User: The target is methionine--tRNA ligase from Candidatus Kaiserbacteria bacterium RIFCSPLOWO2_01_FULL_51_21.

Target sequence: MEQEKKDLITLEDFKKVDLRIGTIRTAELVPNTDKLLRLLVDLGEEEPRQIIAGIAPFIPDPATLVGTQCVFVANMAPRELRGLVSSGMLLAARTKDGVFAFLRPTAELPVGTRLT

Starting minibinder: GEEELEERFAKIIESYIYVYGFVVNIDDPEELLDFAKDVLEDVAEVYPDPEFVERFREYLERYVRKKLQ

Predicted complex (target, then binder):
């Protein structure tokens, strides 16, 4: 799985990505799928957002996500899958040997805190 | 037109990459093939027109071949 290195970016490029700490308020499997979770994510806005993430195989019980803080991209263009709108993107990682993990703050932060 | 249809197909694939991309490495040939199967199954359930689904399947196969080169 060797990949070509990505091009360098500028600080201006990096600042285009709105990274925020969000709290997962609800999490459930999307009906009739085995890979998609529907998350309602509090990003410190007036209402929580719906974000669809293909992480269900790594999360046997979605209820365990409720109340956790994770890192999200808040300015992805909305996308529609299975009639559901996804307005953001969860950051996570998986190693080649199958270890899956979220990115979490080392201390609890105000909901919606922007990363720099 | 055919170009407009293919642009729509590309956007569909991009949407699935955005949602699945954290748990699927599409630069890995085996994972790319599994991803393509999952995308096609989902599109076949969501879009009612069988000609649309067949045209999408053909486009997806070309996308996969190009990525594997």
């Amino acid at each position: 799985m060797e990949q070509e290195k990505k091009d360098l970016i500028t600080l201006e490029d990096f600042k285009k990505v709105d990274l925020r700490i969000g709290t997962i308020r609800t999490a459930e499997l999307v009906p009739n799928t085995d890979k998609l979770l529907r998350l309602l994510v509090d990003l410190g806005e007036e209402e929580p957002r719906q974000i669809i993430a293909g992480i269900a195989p790594f999360i046997p019980d979605p209820a365990t996500l409720v109340g956790t803080q994770c890192v999200f991209v808040a300015n992805m263009a909305p996308r529609e899958l299975r009639g559901l709108v996804s307005s953001g993107m969860l950051l996570a990682a998986r190693t080649k040997d199958g270890v899956f993990a979220f990115l979490r703050p080392t201390a609890e932060l105000p909901v919606g805190t922007r990363l720099t | 037109g055919e170009e407009e249809l293919e642009e729509r197909f590309a956007k569909i694939i991009e949407s699935y990459i955005y949602v699945y991309g954290f748990v699927v490495n599409i630069d890995d040939p085996e994972e790319l093939l599994d991803f393509a199967k999952d995308v096609l199954e989902d599109v076949a359930e969501v879009y009612p027109d069988p000609e649309f689904v067949e045209r999408f399947r053909e486009y997806l196969e070309r996308y996969v071949r190009k990525k594997l080169q």

Reply: All structures and binding effects here are predicted, not measured.

User: In the binder, Y18 in helix 1 rests on target M76 and R79, and loop residue F22 on target M89, L90 and L91. How does the Y18V, F22P variant compare with the starting design in affinity?

Reply: It is predicted to outperform it and becomes the baseline. V18 keeps both partners and adds target M89, while P22 sits against target I55 and L90. Compact side chains may fit better here, and proline may stiffen the loop.

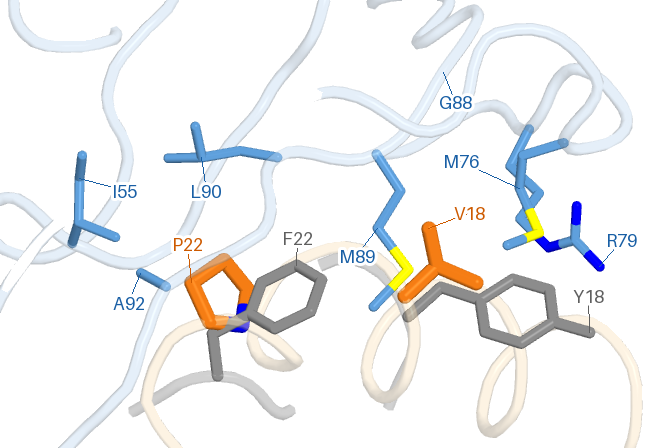
Y18V and F22P, with old side chains gray, new ones orange, and target residues including I55, M76, R79, M89 and L90 blue. The close-ups each come from a single predicted structure, whose polar contacts are dashed; some don't hold up in repeat predictions, and the text doesn't count them.

User: Binder P22 touches target I55 and L90, and D42 in helix 2 forms a salt bridge with target R82. Do P22A and D42V do anything to binding?

Reply: Yes, they weaken predicted binding, so the baseline stays. A22 shifts to target A92, V42 has no stable partner, and binder E31 loses its bridge to target R94. Lost charge pairs and altered loop packing could both contribute.

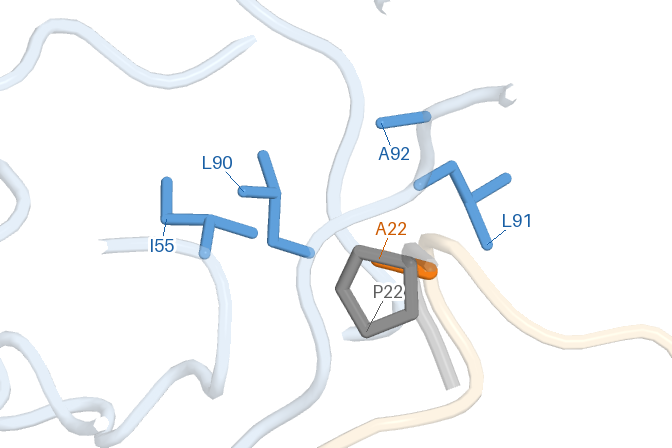
P22A beside target I55, L90, L91 and A92.

User: Y16 in binder helix 1 leans on target L81, loop D28 pairs with target K96, and V46 in helix 2 touches target R82. Y16K, D28E and V46A: gain, loss or wash?

Reply: A large predicted loss. No reliable bound arrangement emerges, so there are no new contacts to interpret. Removing hydrophobic surface beside target L81 and R82 is one possible cause.

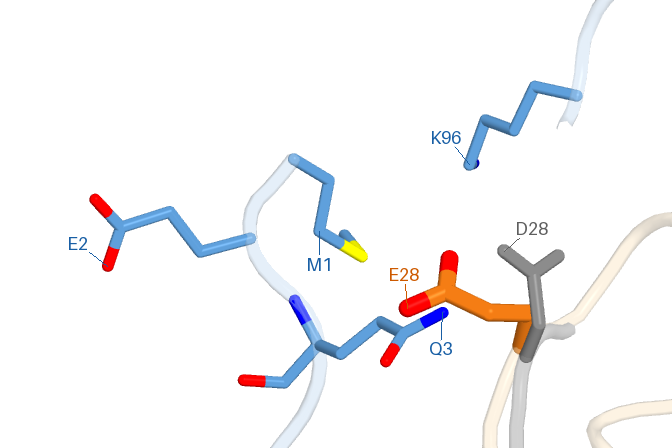
D28E laid onto the baseline's pose, near target M1, E2, Q3 and K96.

User: Binder Y16 contacts target L81, and P29 in helix 2 contacts target M1. Would skipping Y16K with P29L mean missing a better binder?

Reply: No, predicted binding declines sharply, and the binder cannot be placed with confidence. Y16K is shared with the previous variant, suggesting that a charge suits the target's leucine poorly, though neither variant isolates it.

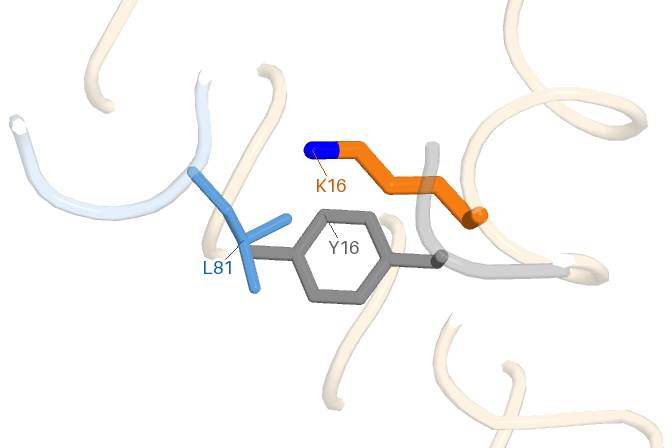
Y16K beside target L81.

User: V19 in binder helix 1 nestles against target I52, A53 and L81, and loop V23 against target I55, F58 and F100. Their backbones hydrogen-bond to target G54 and R94, respectively. Suppose V19H and V23Q are introduced: what happens?

Reply: Binding is expected to weaken greatly, with no dependable pose. Both valines face largely nonpolar surfaces, where bigger polar groups would probably crowd the fit and shed water without finding partners.

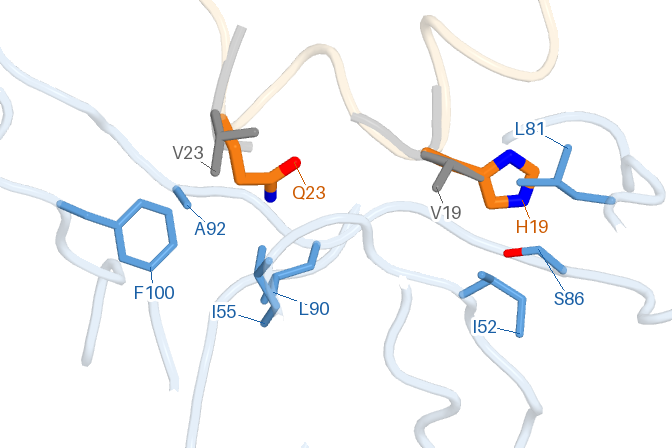
V19H and V23Q among target I52, I55, L81 and F100.

User: S15 in binder helix 1 touches target R79. In helix 2, P29 touches target M1 and E45 bridges to target R82. Should I expect S15N, P29H and E45N to boost binding?

Reply: No, expect a decline. N15 adds hydrogen bonds to target R79 and the E80 backbone, but H29 and N45 make no lasting contact. The new bonds may not repay the lost salt bridge and packing.

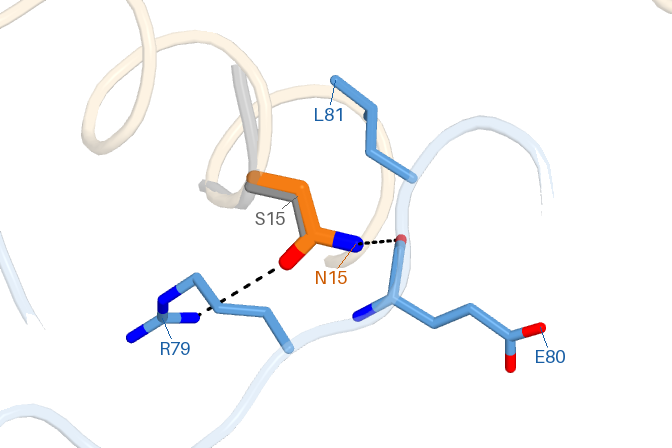
S15N beside target R79, E80 and L81.

User: In the binder's loop, N25 hydrogen-bonds to target Q3 and D27 pairs with target K6, while binder E45 pairs with target R82. How does N25H, D27N, E45D compare with the baseline?

Reply: Its predicted affinity matches closely, and the baseline is unchanged. H25 lies along target R94, T95 and K96, bonding to the R94 backbone, while N27 grazes target E4 and D45 keeps the bridge. Packing also shifts at binder P22, V23 and D28, so gains and losses may cancel.

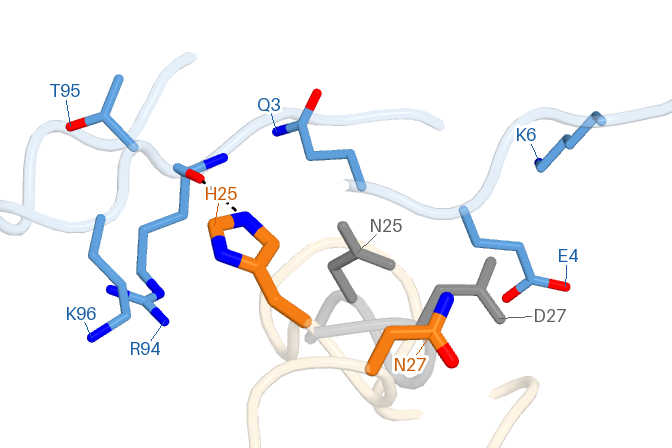
N25H and D27N near target Q3, E4, K6, R94, T95 and K96.

User: In binder helix 1, S15 rests on target R79 and G21 just brushes target M89. Do S15A and G21A affect binding at all?

Reply: Yes, they strengthen it in the prediction, and both join the baseline. A15 still meets target R79, and A21 now presses against target M89. Alanine favors helices more than serine or glycine, so a steadier helix may accompany the added packing.

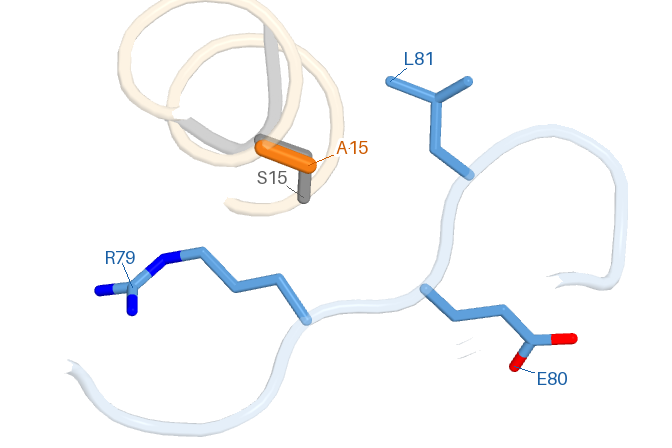
S15A beside target R79, E80 and L81.

User: Binder E14, in helix 1, bridges to target R79, A21 touches target M89, and D42 both packs and pairs with target R82. Quick check on E14Y, A21V and D42E: gain, loss or wash?

Reply: A large computed loss. Y14 touches target R79 without a bridge, V21 still meets target M89, and E42 keeps its bridge but not its packing. Binder D27 also sits near the like-charged target E4. Poorer charge matching is a plausible cause.

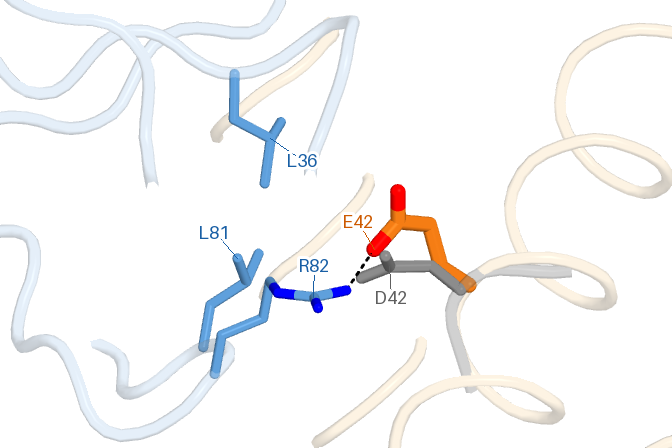
D42E near target L36, L81 and R82.

User: In binder helix 1, A15 contacts target R79, and Y20 lies against target K35, L36 and G54. If I drop A15M with Y20A from the panel, do I miss a better binder?

Reply: No, modelled binding falls steeply. M15 spreads over target R79, E80 and L81, but A20 holds nothing steadily. Binder D42 loses its packing against target R82, and binder D27 nears target E4. The missing aromatic ring may outweigh anything methionine adds.

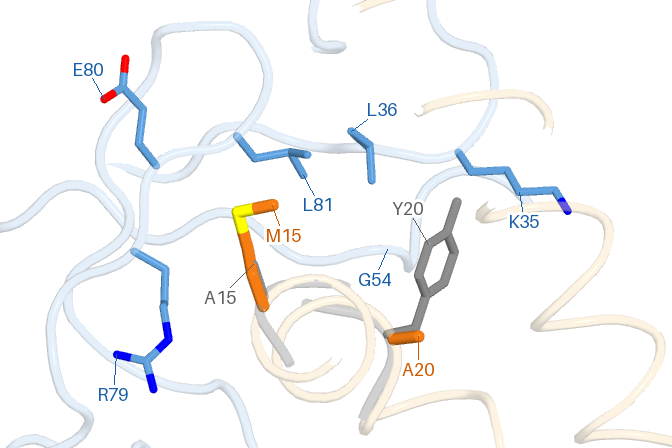
A15M and Y20A with target K35, L36, G54, R79, E80 and L81.

User: Binder E14 pairs with target R79, Y20 covers target K35, L36 and G54, and K67 in helix 3 has no regular partner. What would happen with E14D, Y20P and K67H?

Reply: Binding is predicted to weaken greatly, and no trustworthy complex emerges. Proline removes both the aromatic ring and a backbone hydrogen-bond donor, so it may distort helix 1.

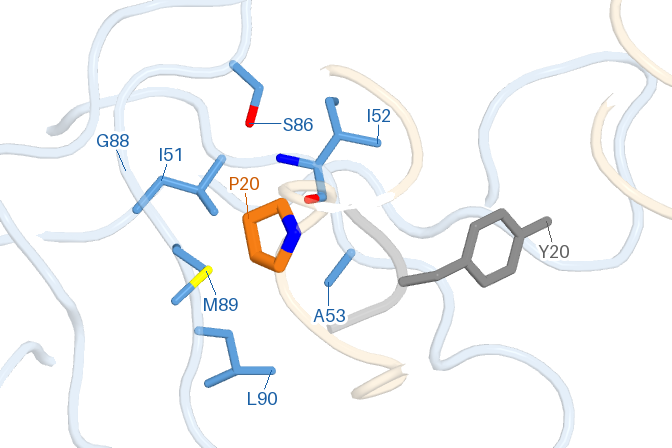
Y20P laid onto the baseline's pose, near target I52, A53, M89 and L90.

User: Binder Y20 has those same contacts, while in the loop D27 skims target K6 and D28 bridges to target K96. Should I expect a boost from Y20H, D27K and D28Y?

Reply: No, expect a steep decline. K27 pairs with target E4, and Y28 trades its bridge for target M1 and Q3. H20 retains only target K35, and binder A21 loses target M89. Contacts near the target's N-terminus apparently cannot replace those given up.

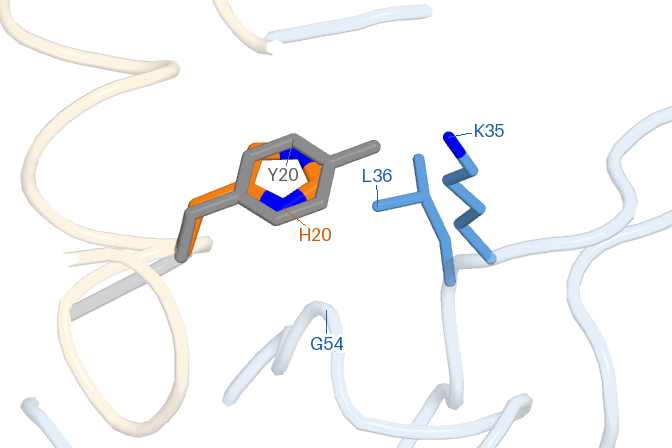
Y20H beside target K35, L36 and G54.

User: Binder Y16 touches target L81, P22 touches target I55 and L90, and E31 in helix 2 pairs with target R94. How does Y16F, P22K, E31R compare with the baseline?

Reply: It falls far short in predicted affinity, with no convincing placement. Lysine would bring charge into a hydrophobic patch, and arginine would face another arginine. Either could be responsible.

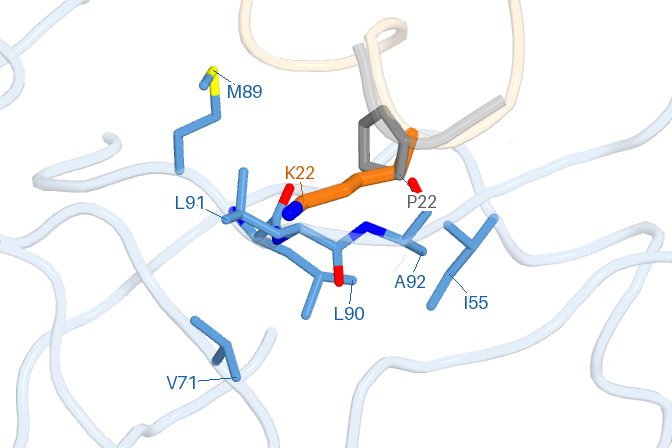
P22K laid onto the baseline's pose, near target I55, M89, L90 and A92.

User: Binder V19 contacts target I52, A53 and L81 and bonds to the G54 backbone. In binder helix 2, K37 has no stable partner and V46 touches target R82. Do V19A, K37E and V46E change binding?

Reply: Yes, predicted binding strengthens, making this the baseline. A19 keeps only the backbone bond, E37 stays free, and E46 adds a salt bridge to target R82. Binder A15 now reaches target L81, and binder D42 gains a backbone hydrogen bond to target R82. The smaller A19 may let its neighbors settle closer, though the new bridge could also matter.

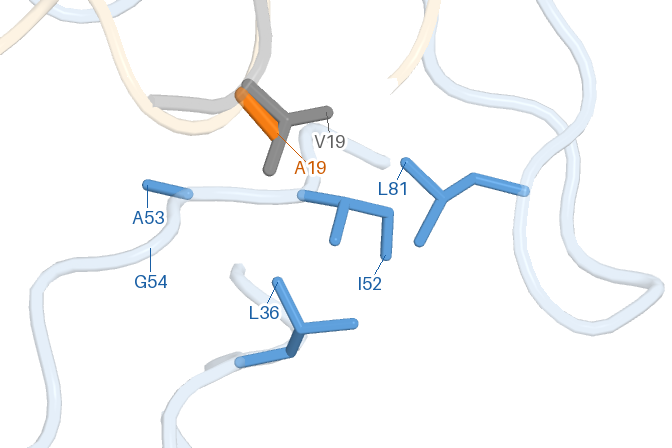
V19A among target L36, I52, A53, G54 and L81.

User: E61 and K66 in binder helix 3 make no consistent target contact. E61L with K66R: gain, loss or wash?

Reply: A predicted wash, so neither substitution is kept. L61 and R66 do not engage the target either, which probably explains it.

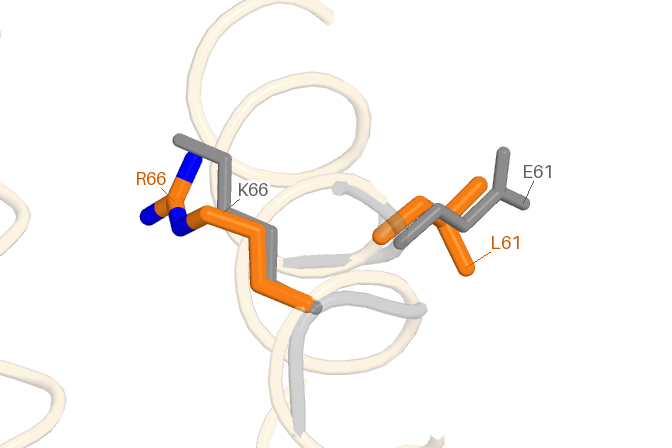
E61L and K66R, with no target residue close enough to draw.

User: In binder helix 2, E41 lies near the like-charged target D34, and E46 packs and pairs with target R82. Binder loop residue P48 has no firm contact. Would leaving out E41K, E46Y and P48G mean missing a better binder?

Reply: Yes, this variant is predicted to bind better and becomes the baseline. Y46 lies against target R82 and hydrogen-bonds to its backbone, binder A19 picks up target I52, and K41 and G48 have no steady partners. Tyrosine's fit and relief of repulsion at binder position 41 may together outweigh the lost bridge.

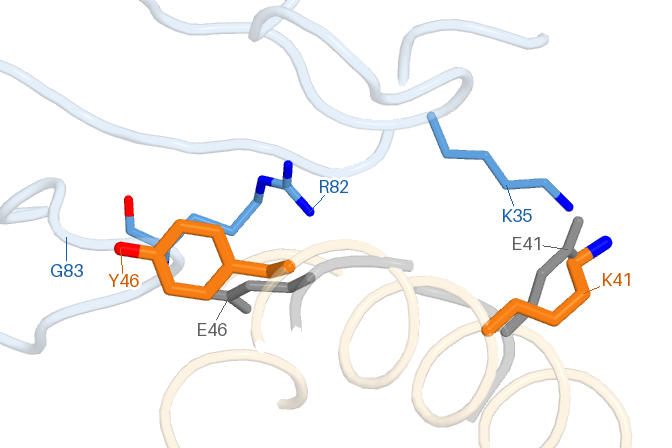
E46Y and E41K near target K35, R82 and G83.

User: Binder Y16 rests on target L81, while binder D42 and Y46 both pack against and hydrogen-bond to target R82, with D42 also forming a salt bridge. Suppose Y16F, D42E and Y46R go in: what follows?

Reply: Binding is expected to weaken greatly. F16 keeps its contact, but R46 puts positive charge beside target R82, and E42, though still bridged, approaches the acidic target D34. Binder E45 loses its bridge, and binder A19 loses target I52. Repulsion is a likely contributor.

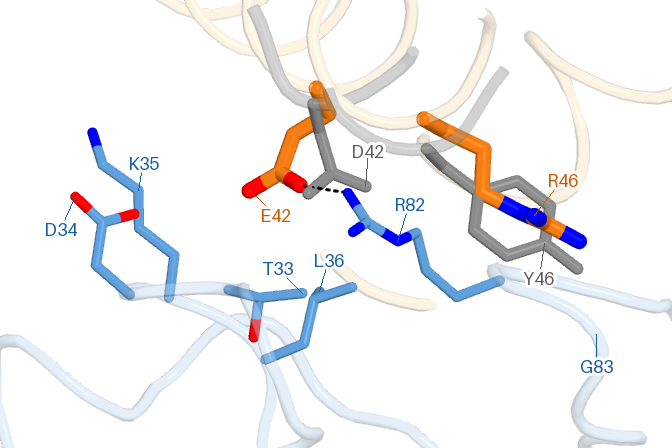
D42E and Y46R near target D34, K35, R82 and G83.

User: Binder A19 touches target I52 and bonds to G54, binder A21 meets target M89, and binder Y46 holds target R82. Should I expect the reversions A19V, A21G and Y46V to boost binding?

Reply: No, expect a large decline. V19 regains target A53 and L81, but G21 lets go of target M89, and V46 touches target R82 without the hydrogen bond. Extra contacts at binder position 19 seem not to compensate.

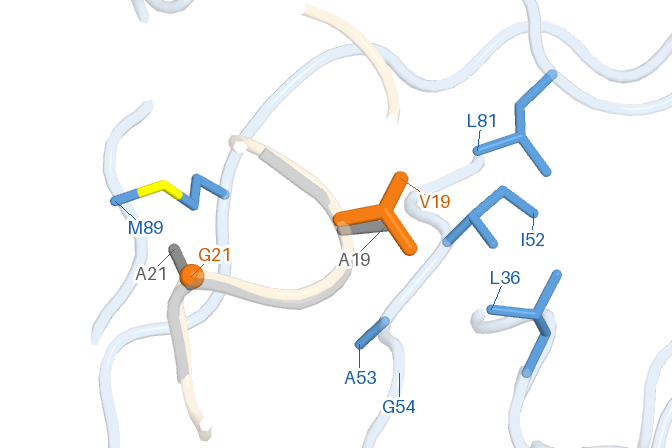
A19V and A21G among target I52, A53, G54, L81 and M89.

User: Which design is best overall?

Reply: The current baseline, predicted to bind far better than the start, with a confidently modelled interface. It carries S15A, Y18V, V19A, G21A, F22P, K37E, E41K, V46Y and P48G.

Final sequence: GEEELEERFAKIIEAYIVAYAPVVNIDDPEELLDFAEDVLKDVAEYYGDPEFVERFREYLERYVRKKLQ

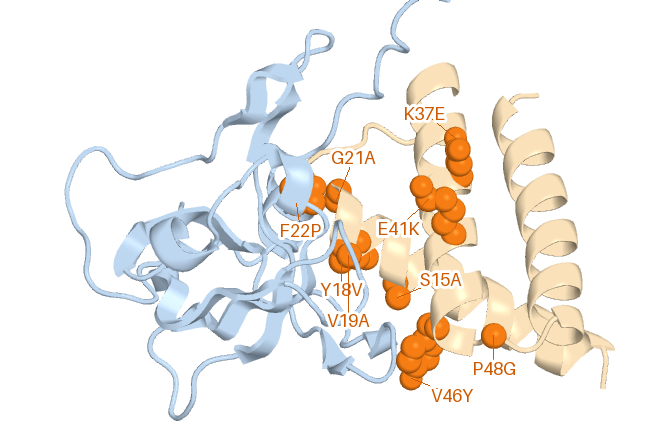
The final complex, with the target pale blue, the binder pale orange, and side chains that differ from the start as orange spheres.

User: What does this target want from a binder?

Reply: Every variant combines substitutions, so preferences at single positions are inferences. The predictions favor compact nonpolar residues along helix 1 and the following loop: A15 on target L81, V18 on target M76, R79 and M89, A21 on target M89, P22 on target I55 and L90, and V23 on target I55, F58 and F100. Binder A19 fits against target I52, with its backbone bonded to target G54. Tyrosines flank these, with Y16 on target L81 and Y20 on target L36 and G54.

Around that center, they favor acidic binder residues facing the target's basic ones: E14 with R79, D28 with K96, E31 with R94, D38 with K35, and D42 and E45 with R82. Binder Y46 adds packing and a hydrogen bond at that same arginine.

They disfavor polar or charged groups at binder positions 19, 22 and 23, replacing Y16 or Y20, lengthening or neutralizing D42, and placing like charges beside target D34, R82 or R94.